The target is shikimate kinase from Pseudomonas.

Target sequence: MRSSRIGIDGKDGAGKSTLARELSKALGLPCISLDSFLKKNLDEYVEQIDYPKLKTTLVNLNSYVVEGVCLHQVLQRIQLTTTANIYIRRVQHGIWSDENTLNIADPVEVILARERELANWFSTCPVTNLGLVEEVIRYHAEFRPHEHADVTFSVPVH

Starting nanobody, numbered sequentially along the chain: QVQLVESGGGLVQAGGSLRLSCAASGRTFDIKIVGWFRQAPGKEREFVAAISVSSGKTYYADSVKGRFTISRDNAKNTVYLQMNSLKPEDTAVYYCAARLRESSGGFAYDFDYWGQGTQVTVSS

The two are predicted to dock like this:
């Protein structure tokens, strides 16, 4: 029987961990969070992943539910793929909450400049590094996980 | 846990004024930023203005700067958008939105709660 490697992708705070635990229970599969493999809580999320530990864990389990930010970028680093992909998103009034930022129609540098401008407006310190925000935006521009998922899971807000 | 209710929309002639209100209820102490967005038929949702609850700093889209004013009444947990010198291109559904202190994700336009919207129609 072939392995089941289910990936749950989406923006931070979209409900990935909750869905992953529910699927893990329903399918009898281990639940793996990429956040558990962070070596340092610094600005560059993808670079702070403990790739040897993650690869060993996923290869030894063989079948699993794995969730995280920039999921396919991380898995690409260790030459692993998923057998099924779920993209989770927050929907309000029938519209994806992050549509203007993550369903990228403008050049990515325009979107990043806009994000930086507003971040600086509400910050007590200059914001010169968007950190995870930039990583997530660039990831969506390159990998387009919201377009390539087998299932889109929409979580309504109220 | 936060509910936002917009009011004050309607039909107005070009050059006129409207005042929109956004009343917040529920766990309002968690709100860090309140903003207004709008969406015209066939267009993407567009940022209009935002106000920081703690500092009172305001930020406006270029298309409304000088014509619209966002303000806040702490005692009533209400944010207002005063819209002056209205133009037909201001016609849209206007949405109030709130960003929480503990919001994950970090996107500038990623607001945690949204109202259902109020229609503004500017006739020529």
């Amino acid at each position: 029987m072939r392995s089941s490697r289910i990936g749950i992708d989406g923006k931070d705070g979209a409900g990935k961990s909750t869905l992953a635990r529910e699927l893990s229970k329903a399918l009898g599969l281990p639940c793996i969070s990429l956040d558990s493999f962070l070596k340092k809580n610094l600005d560059e999320y993808v670079e702070q992943i403990d790739y040897p530990k993650l690869k060993t864990t996923l290869v030894n389990l063989n079948s699993y539910v794995v969730e995280g930010v920039c999921l396919h970028q991380v898995l690409q680093r260790i030459q692993l793929t998923t057998t099924a992909n779920i993209y989770i998103r927050r929907v309000q009034h029938g519209i994806w909450s992050d549509e203007n930022t993550l369903n990228i129609a403008d050049p990515v540098e325009v979107i990043l400049a806009r994000e930086r401008e507003l971040a600086n407006w509400f910050s007590t310190c200059p914001v010169t590094n968007l950190g995870l925000v930039e990583e997530v935006i660039r990831y969506h521009a390159e990998f387009r996980p919201h377009e390539h998922a087998d299932v889109t899971f929409s979580v309504p807000v109220h | 846990q936060v509910q936002l209710v917009e009011s004050g929309g309607g039909l107005v002639q070009a050059g006129g004024s409207l005042r929109l209100s956004c009343a917040a209820s529920g766990r309002t102490f968690d709100i860090k930023i309140v903003g207004w967005f709008r969406q015209a038929p066939g267009k993407e949702r567009e940022f209009v203005a935002a106000i920081s609850v703690s500092s009172g700093k305001t930020y406006y889209a270029d298309s409304v700067k000088g014509r619209f004013t966002i303000s806040r009444d702490n005692a009533k947990n209400t944010v207002y958008l005063q819209m002056n010198s209205l133009k037909p291109e201001d016609t849209a559904v206007y949405y109030c939105a709130a960003r929480l202190r503990e919001s994950s994700g970090g996107f500038a336009y990623d607001f945690d709660y949204w109202g259902q919207g109020t229609q503004v129609t500017v006739s020529s």

All structures and changes in binding described here are computed, and none has been measured in the lab.

Would a binder with tyrosine in place of Gly105 and histidine in place of Asp112 outcompete the starting design?

Prediction: No, it would plausibly lose, so both mutations are dropped. In the starting design, these CDR3 residues only graze the target, Gly105 at Lys11 and Val133, and Asp112 at Arg90, Gln92 and Val157. The variant has no reliable modelled pose. The loop may need glycine's flexibility, or an acid near the target's Arg90, but this step cannot separate the two.

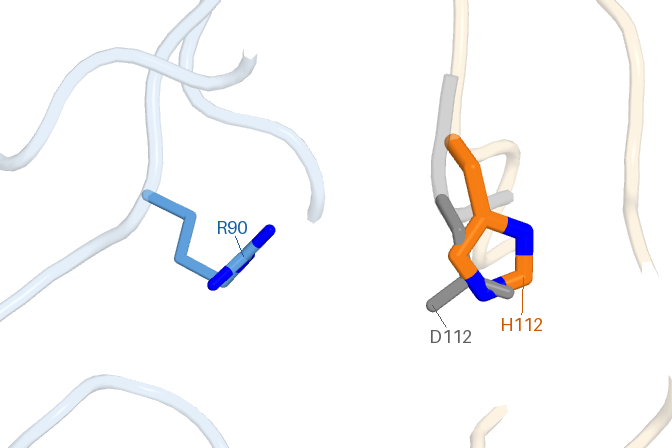
Histidine in place of Asp112 near the target's Arg90, with the old side chain gray, the new one orange and target residues blue. In every panel, a dashed line is a polar contact in that particular model; a bond that most other predictions lack is treated as absent in the text.

How do leucine in place of Ser104 and arginine in place of Phe107 change affinity for the target?

Prediction: They probably lower it sharply, and neither is kept. In CDR3, Ser104 has no lasting target contact, whereas Phe107 nestles among the target's Lys11, Asp98, Thr101, Leu102, Val133, Val136 and Ile137. The variant cannot be placed with confidence. A charged arginine seems ill suited to this largely hydrophobic pocket, though the leucine may contribute.

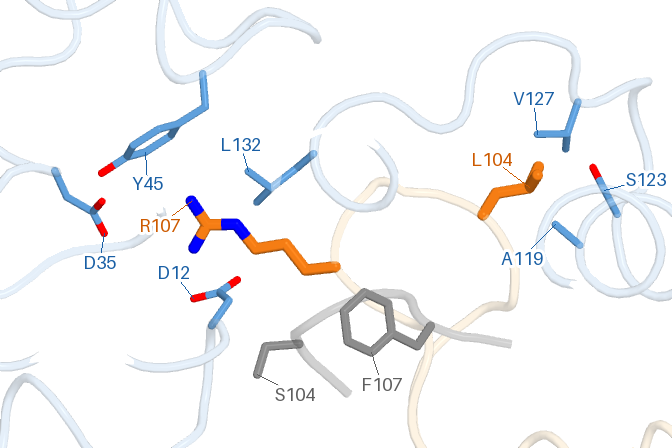
Leucine in place of Ser104 and arginine in place of Phe107, laid onto the earlier pose, with target residues including Asp12, Ala119 and Leu132.

What is the verdict on tryptophan in place of both Lys57 and Phe107?

Prediction: Strongly unfavourable; binding is expected to fall a long way, and the starting design stays. Lys57, in CDR2, lies against the target's Trp121 and hydrogen-bonds to its backbone. With both tryptophans present, no dependable pose emerges. Losing that bond or crowding the pocket around binder position 107 could each be responsible.

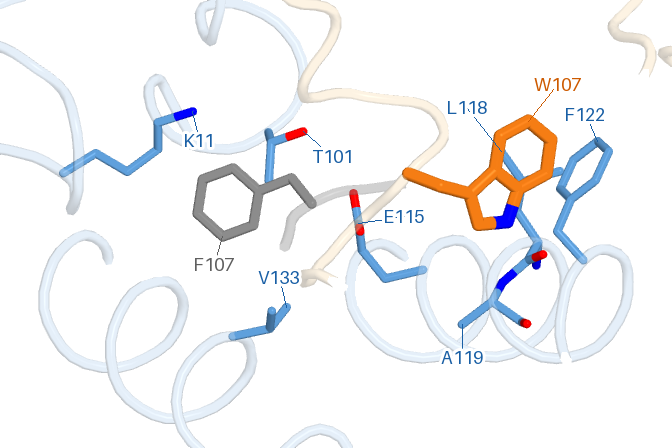
Tryptophan in place of Phe107, laid onto the earlier pose, near the target's Lys11, Thr101, Leu118 and Val133.

Do asparagine in place of Ser52 and arginine in place of Phe107 reduce the binder's affinity?

Prediction: Yes, affinity seems to drop steeply, and the pair is discarded. Ser52, in CDR2, makes no steady target contact, while Phe107 fills its pocket, and the variant's position is again uncertain. Arginine is common to this step and an earlier large loss, making it the likelier cause, though it has not been tried alone.

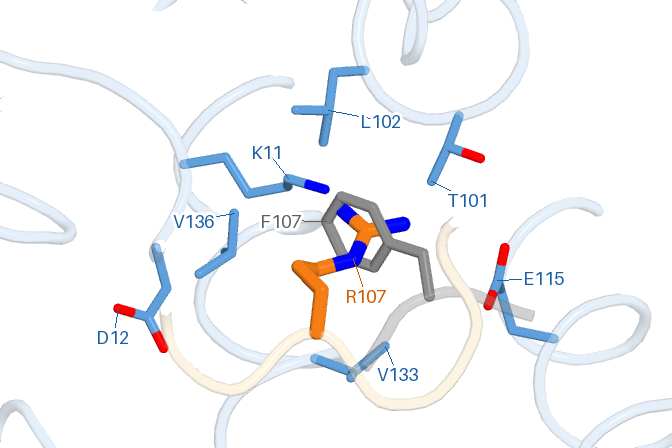
Arginine in place of Phe107, laid onto the earlier pose, near the target's Lys11, Asp12, Val133 and Val136.

Would the variant with valine in place of Ile33 outcompete the best design so far?

Prediction: Plausibly not; they look evenly matched, and isoleucine stays. Ile33, in CDR1, rests on the target's Phe122. Valine touches both Phe122 and Trp121, while the binder's Lys57 loses its hydrogen bond to the Trp121 backbone. Either branched hydrophobic side chain appears to suit this aromatic patch.

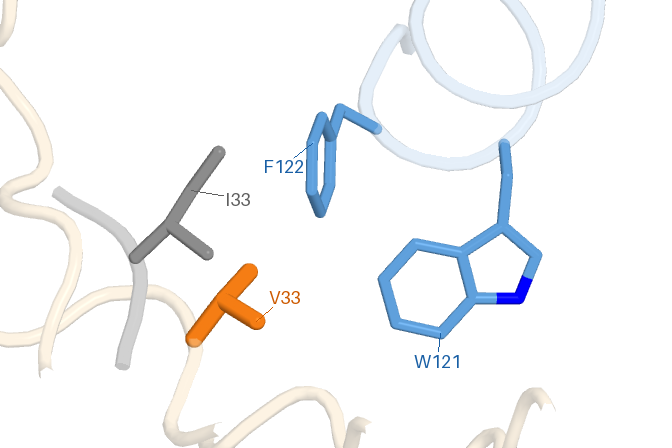
Valine in place of Ile33 beside the target's Trp121 and Phe122.

How does histidine in place of Phe107 change affinity?

Prediction: It probably lowers it greatly, so phenylalanine remains. The close packing of Phe107 gives way to a complex that cannot be modelled with confidence. This mutation comes alone, so the loss belongs to this position. Histidine's smaller, more polar ring may be a poor partner for the target's Val133 and Val136.

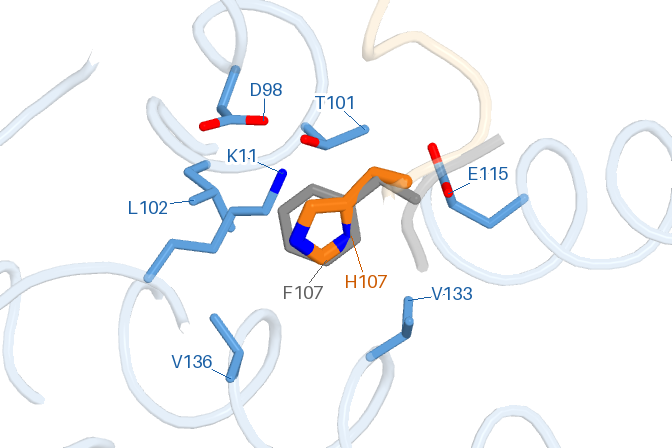
Histidine in place of Phe107 among the target's Lys11, Thr101, Leu102, Val133 and Val136.

What verdict does tyrosine in place of Phe107 earn?

Prediction: Favourable; computed binding goes up, and this becomes the best design so far. Tyrosine keeps the packing against the target's Lys11, Thr101, Val133 and Val136, gives up that against Asp98, Leu102 and Ile137, and adds a hydrogen bond to Asp12. The binder's framework Arg45 also gains a hydrogen bond to the target's Asn100. The likely advantage is a ring of the same shape with a hydroxyl that reaches an acid at the pocket's edge.

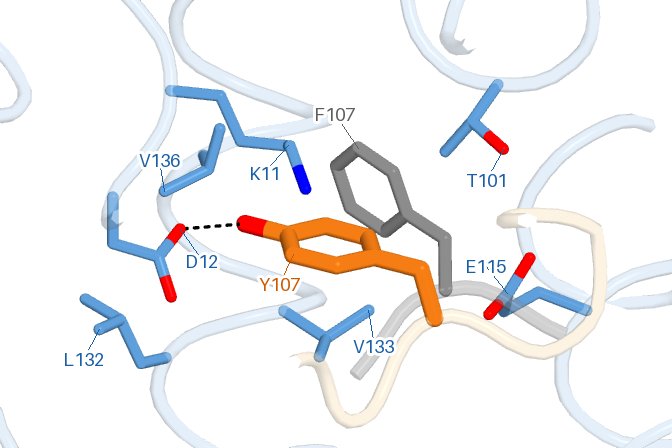
Tyrosine in place of Phe107 with the target's Lys11, Asp12, Thr101, Val133 and Val136.

Does threonine in place of Tyr109 reduce affinity?

Prediction: Yes, affinity seems to decrease, and Tyr109 is retained. This CDR3 ring lies against the target's Arg114 and Leu118. Threonine keeps the Leu118 contact and hydrogen-bonds to the target's Thr101 and Glu115, while the binder's Trp114 gains contact with the target's Ser97. The new bonds apparently do not make up for a broad ring that reaches along the target's helix to Arg114.

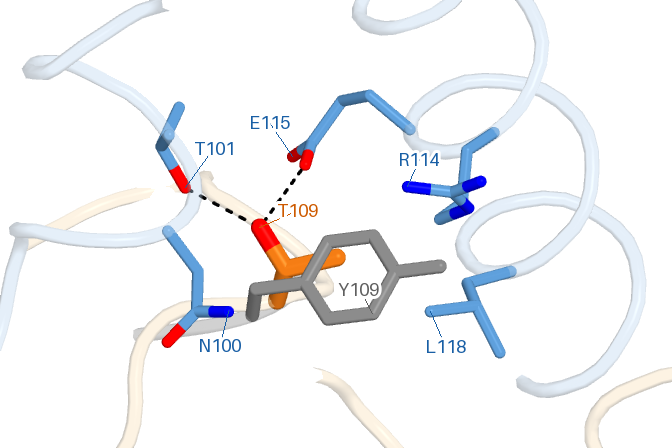
Threonine in place of Tyr109 near the target's Thr101, Arg114, Glu115 and Leu118.

Would a binder with methionine in place of Val34 outcompete the best design so far?

Prediction: No, it would plausibly bind less well, and the mutation is set aside. Neither side chain at this CDR1 position touches the target consistently, so the contacts do not explain the loss.

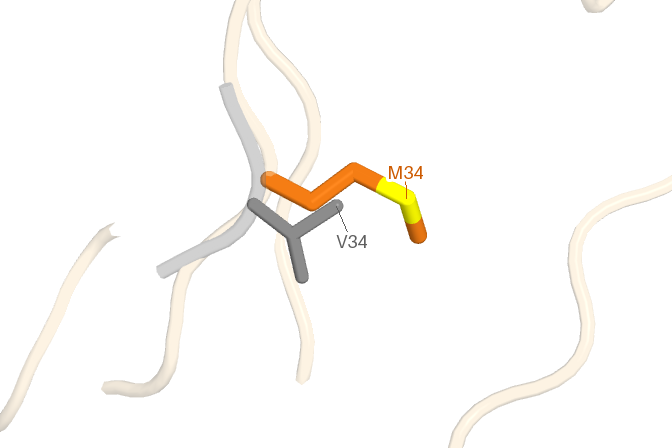
Methionine in place of Val34, with no target residue close enough to draw.

How do asparagine in place of Ser52, aspartate in place of Ser103 and serine in place of Asp110 change affinity?

Prediction: They probably raise it, and all three are carried forward. Ser52 only brushes the target's Trp121, whereas asparagine settles against Phe122. Binder position 103, in CDR3, has no steady contact either way. Asp110, in the same loop, forms salt bridges with the target's Lys11 and Arg90 but sits close to the like charge of Asp98. Serine gives up the bridges and hydrogen-bonds to Asp98 instead.

Nearby, the binder's Phe111 gains a backbone hydrogen bond to the target's Ser97, and the binder's Tyr113 packs against the target's Val157. Relief of charge repulsion is a reasonable explanation, but no one mutation can take the credit.

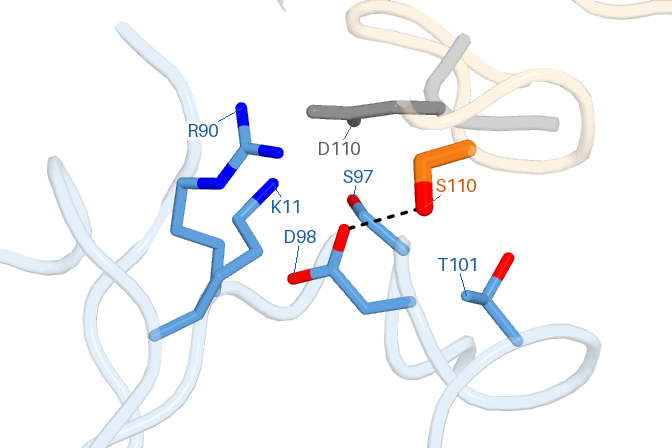
Serine in place of Asp110 near the target's Lys11, Arg90, Ser97, Asp98 and Thr101.

What is the verdict on arginine in place of Tyr107 together with aspartate in place of Ala108?

Prediction: Very unfavourable; modelled binding falls steeply, and neither is adopted. Tyr107 fills the pocket and bonds to the target's Asp12, while Ala108 lies against the target's Glu115 and Leu118, bonding to Glu115 through its backbone. In the variant the binder shifts. Arginine only skims the target's Lys11, Asp12 and Gly13, and aspartate hardly reaches Val133.

The binder's Ser110 gains a hydrogen bond to the target's Lys11, but its Lys57 loses the bond to Trp121, and its Tyr109 leaves Arg114 and Leu118. Both new charges may be at fault, one facing a hydrophobic pocket and the other an acid.

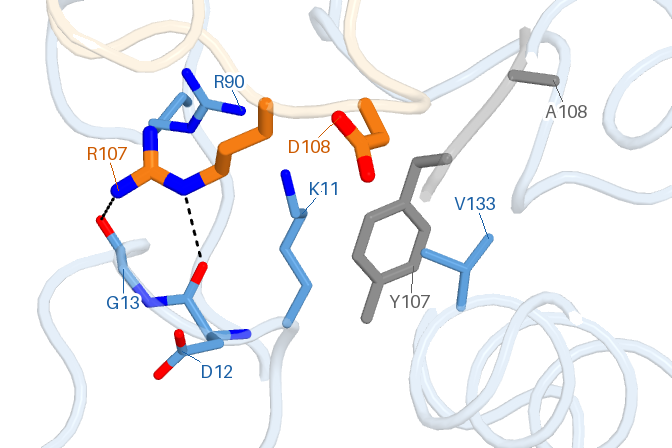
Arginine in place of Tyr107 and aspartate in place of Ala108, with the old binder laid onto the new pose, near the target's Lys11, Asp12, Gly13 and Val133.

Do methionine in place of Val34 and glycine in place of Ser55 reduce affinity?

Prediction: No, affinity seems to increase, and both join the best design so far. Neither position makes steady contact before or after, so the contacts offer no explanation. Glycine might ease a turn in CDR2. However, although the methionine was unfavourable alone, the binder has changed since then, so the gain cannot be assigned to glycine.

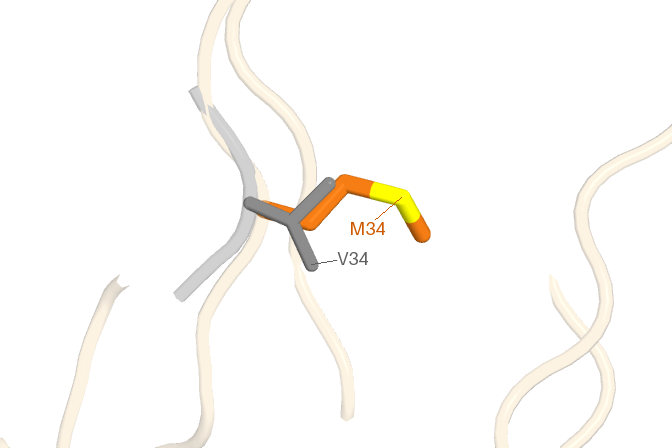
Methionine in place of Val34, with no target residue within drawing range.

Would the variant with tryptophan in place of Asn52 outcompete the best design so far?

Prediction: No, it would plausibly come off worse, so Asn52 stays. Both side chains lie against the target's Phe122, but with tryptophan the binder's Tyr59 loses contact with that ring, and its Ser110 stops packing against the target's Asp98. The binder's Glu44 meets the target's Ala105 and comes near the like charge of Asp106. The bulkier side chain may be nudging the binder out of its fit.

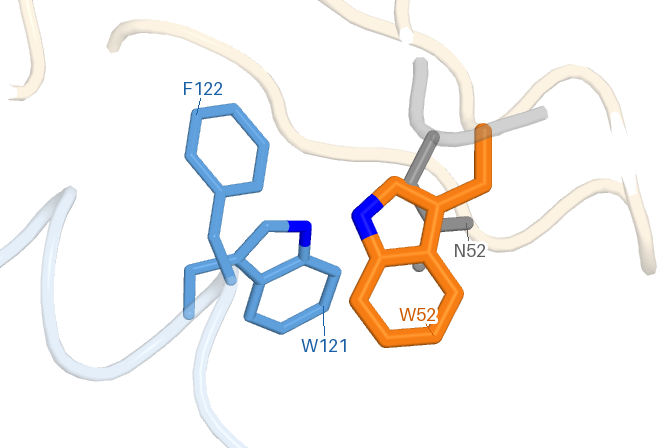
Tryptophan in place of Asn52 beside the target's Trp121 and Phe122.

How do valine in place of Tyr109 and histidine in place of Tyr113 change affinity?

Prediction: They probably lower it by a wide margin, and both CDR3 tyrosines are kept. Tyr109 spans the target's Arg114, Glu115 and Leu118, whereas valine reaches only Leu118. Tyr113 lies against the target's Val157 and His158 and hydrogen-bonds to the His158 backbone, whereas histidine keeps only the Val157 contact. The shorter reach of valine echoes the threonine result, though either mutation could account for much of this loss.

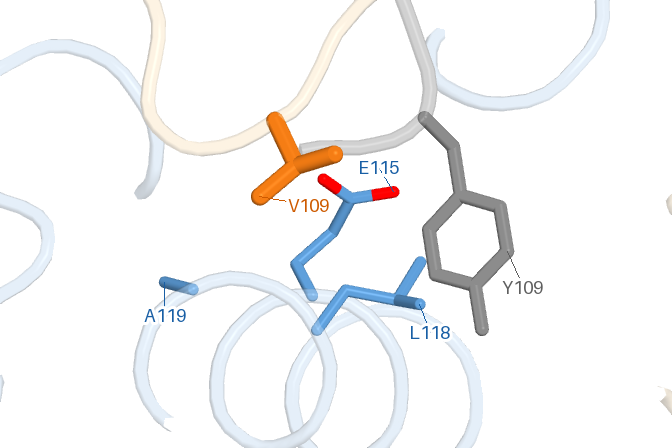
Valine in place of Tyr109, with the old binder laid onto the new pose, near the target's Glu115, Leu118 and Ala119.

What verdict goes to methionine in place of both Tyr107 and Ala108, with lysine in place of Ser110?

Prediction: Strongly unfavourable; expected binding drops far, and none is kept. Beforehand, Tyr107 bonds to the target's Asp12, Ala108 fits against Leu118 and Ala119, and Ser110 bonds to Asp98 and Thr101. The variant yields no trustworthy pose. Removing the ring while lengthening two small side chains probably spoils the fit of CDR3, but the individual effects are unknown.

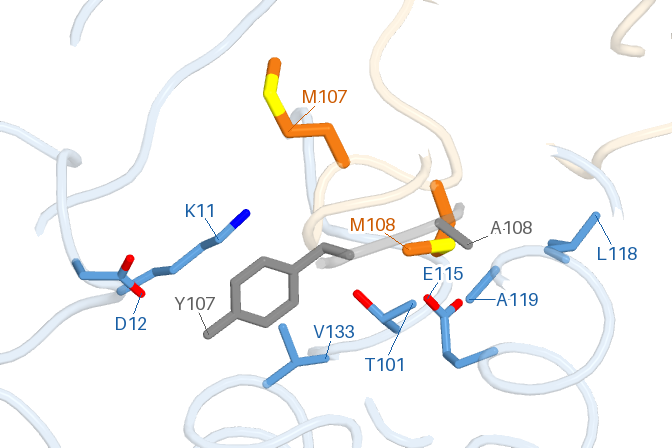
Methionine in place of Tyr107 and Ala108 near the target's Asp12, Glu115, Leu118 and Val133.

Does aspartate in place of Lys32 reduce affinity?

Prediction: No, affinity seems to rise, and this becomes the best design so far. Neither residue at this CDR1 position holds a contact with the target. The charge reversal might act through loop shape or longer-range electrostatics, but the contacts leave the cause open.

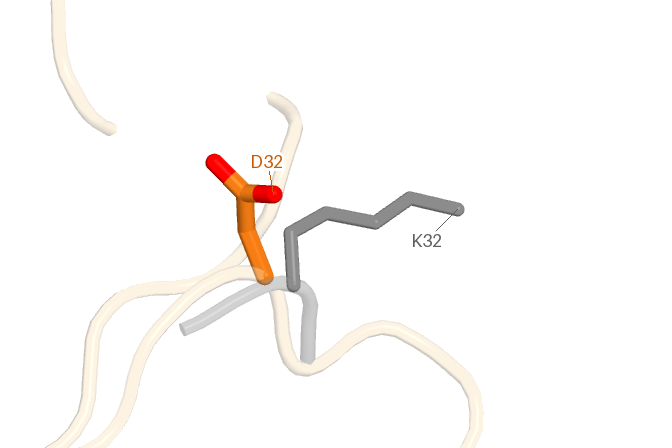
Aspartate in place of Lys32, with no target residue near enough to show.

Would a binder with tryptophan in place of Tyr107 outcompete the best design so far?

Prediction: No, it would plausibly lose heavily, and tyrosine stays. Like tyrosine, tryptophan hydrogen-bonds to the target's Asp12 and packs against Lys11, Val133 and Val136. It also reaches Thr101, Leu102 and Ile137, and the binder's Tyr109 gains a backbone bond to the target's Glu115. However, the binder's Ser110 loses its hydrogen bonds to the target's Thr101. The larger ring may displace the neighbouring loop, which suggests that bonding to Asp12 helps only when the ring also fits.

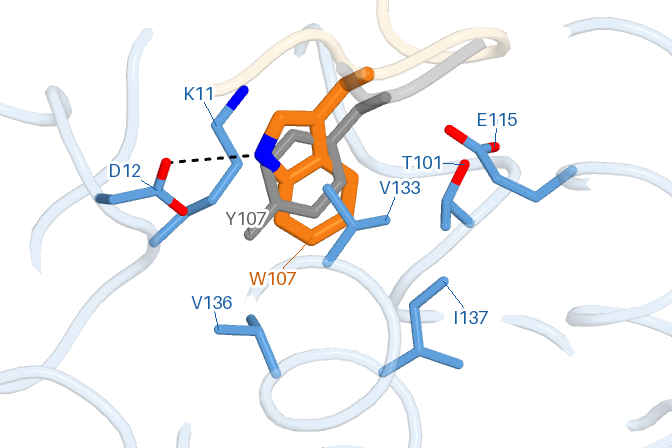
Tryptophan in place of Tyr107 among the target's Lys11, Asp12, Thr101, Val133 and Ile137.

The best design overall carries Asp32, Met34, Asn52, Gly55, Asp103, Tyr107 and Ser110. It is predicted to bind far better than the starting design, and its interface is modelled with confidence.

Its sequence is: QVQLVESGGGLVQAGGSLRLSCAASGRTFDIDIMGWFRQAPGKEREFVAAINVSGGKTYYADSVKGRFTISRDNAKNTVYLQMNSLKPEDTAVYYCAARLREDSGGYAYSFDYWGQGTQVTVSS

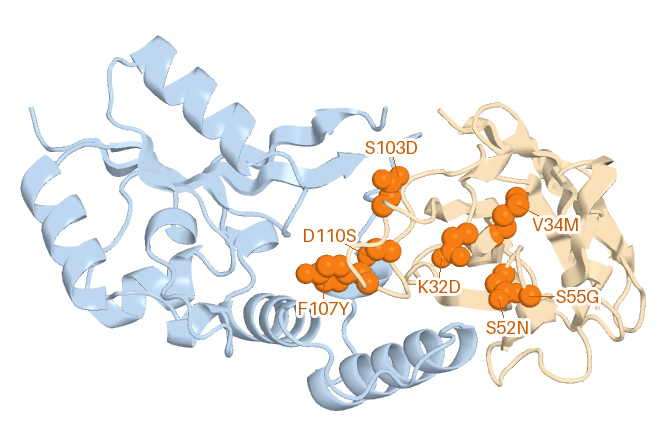
The whole final complex, with the target pale blue, the binder pale orange and the side chains that differ from the start as orange spheres.

What does this target want from a binder?

The predictions favour an interface centred on CDR3. Binder position 107 needs a six-membered aromatic ring against the target's Lys11, Val133 and Val136, preferably tyrosine, which also bonds to Asp12. Around it, the favoured design keeps a small Ala108 against the target's Leu118 and Ala119, a broad Tyr109 along Arg114, Glu115 and Leu118, and a small, neutral Ser110 bonded to Asp98 and Thr101. Its Asp112 forms a salt bridge with the target's Arg90, and its Tyr113 meets Val157 and His158.

The target's Trp121 and Phe122 offer a second patch, met by a branched hydrophobic residue at binder position 33 and by Asn52, Lys57 and Tyr59. The binder's framework adds hydrogen bonds, from Arg45 to the target's Asn100 and from the Trp114 backbone to Gln92 and His93.

The predictions argue against histidine or tryptophan at binder position 107, short side chains at 109 and tryptophan at 52. Arginine or methionine at 107 and larger residues at 108 also fare badly, though they appear only alongside other mutations. Positions away from the target can shift predicted binding too, but their effects are hard to foresee and may depend on the rest of the binder.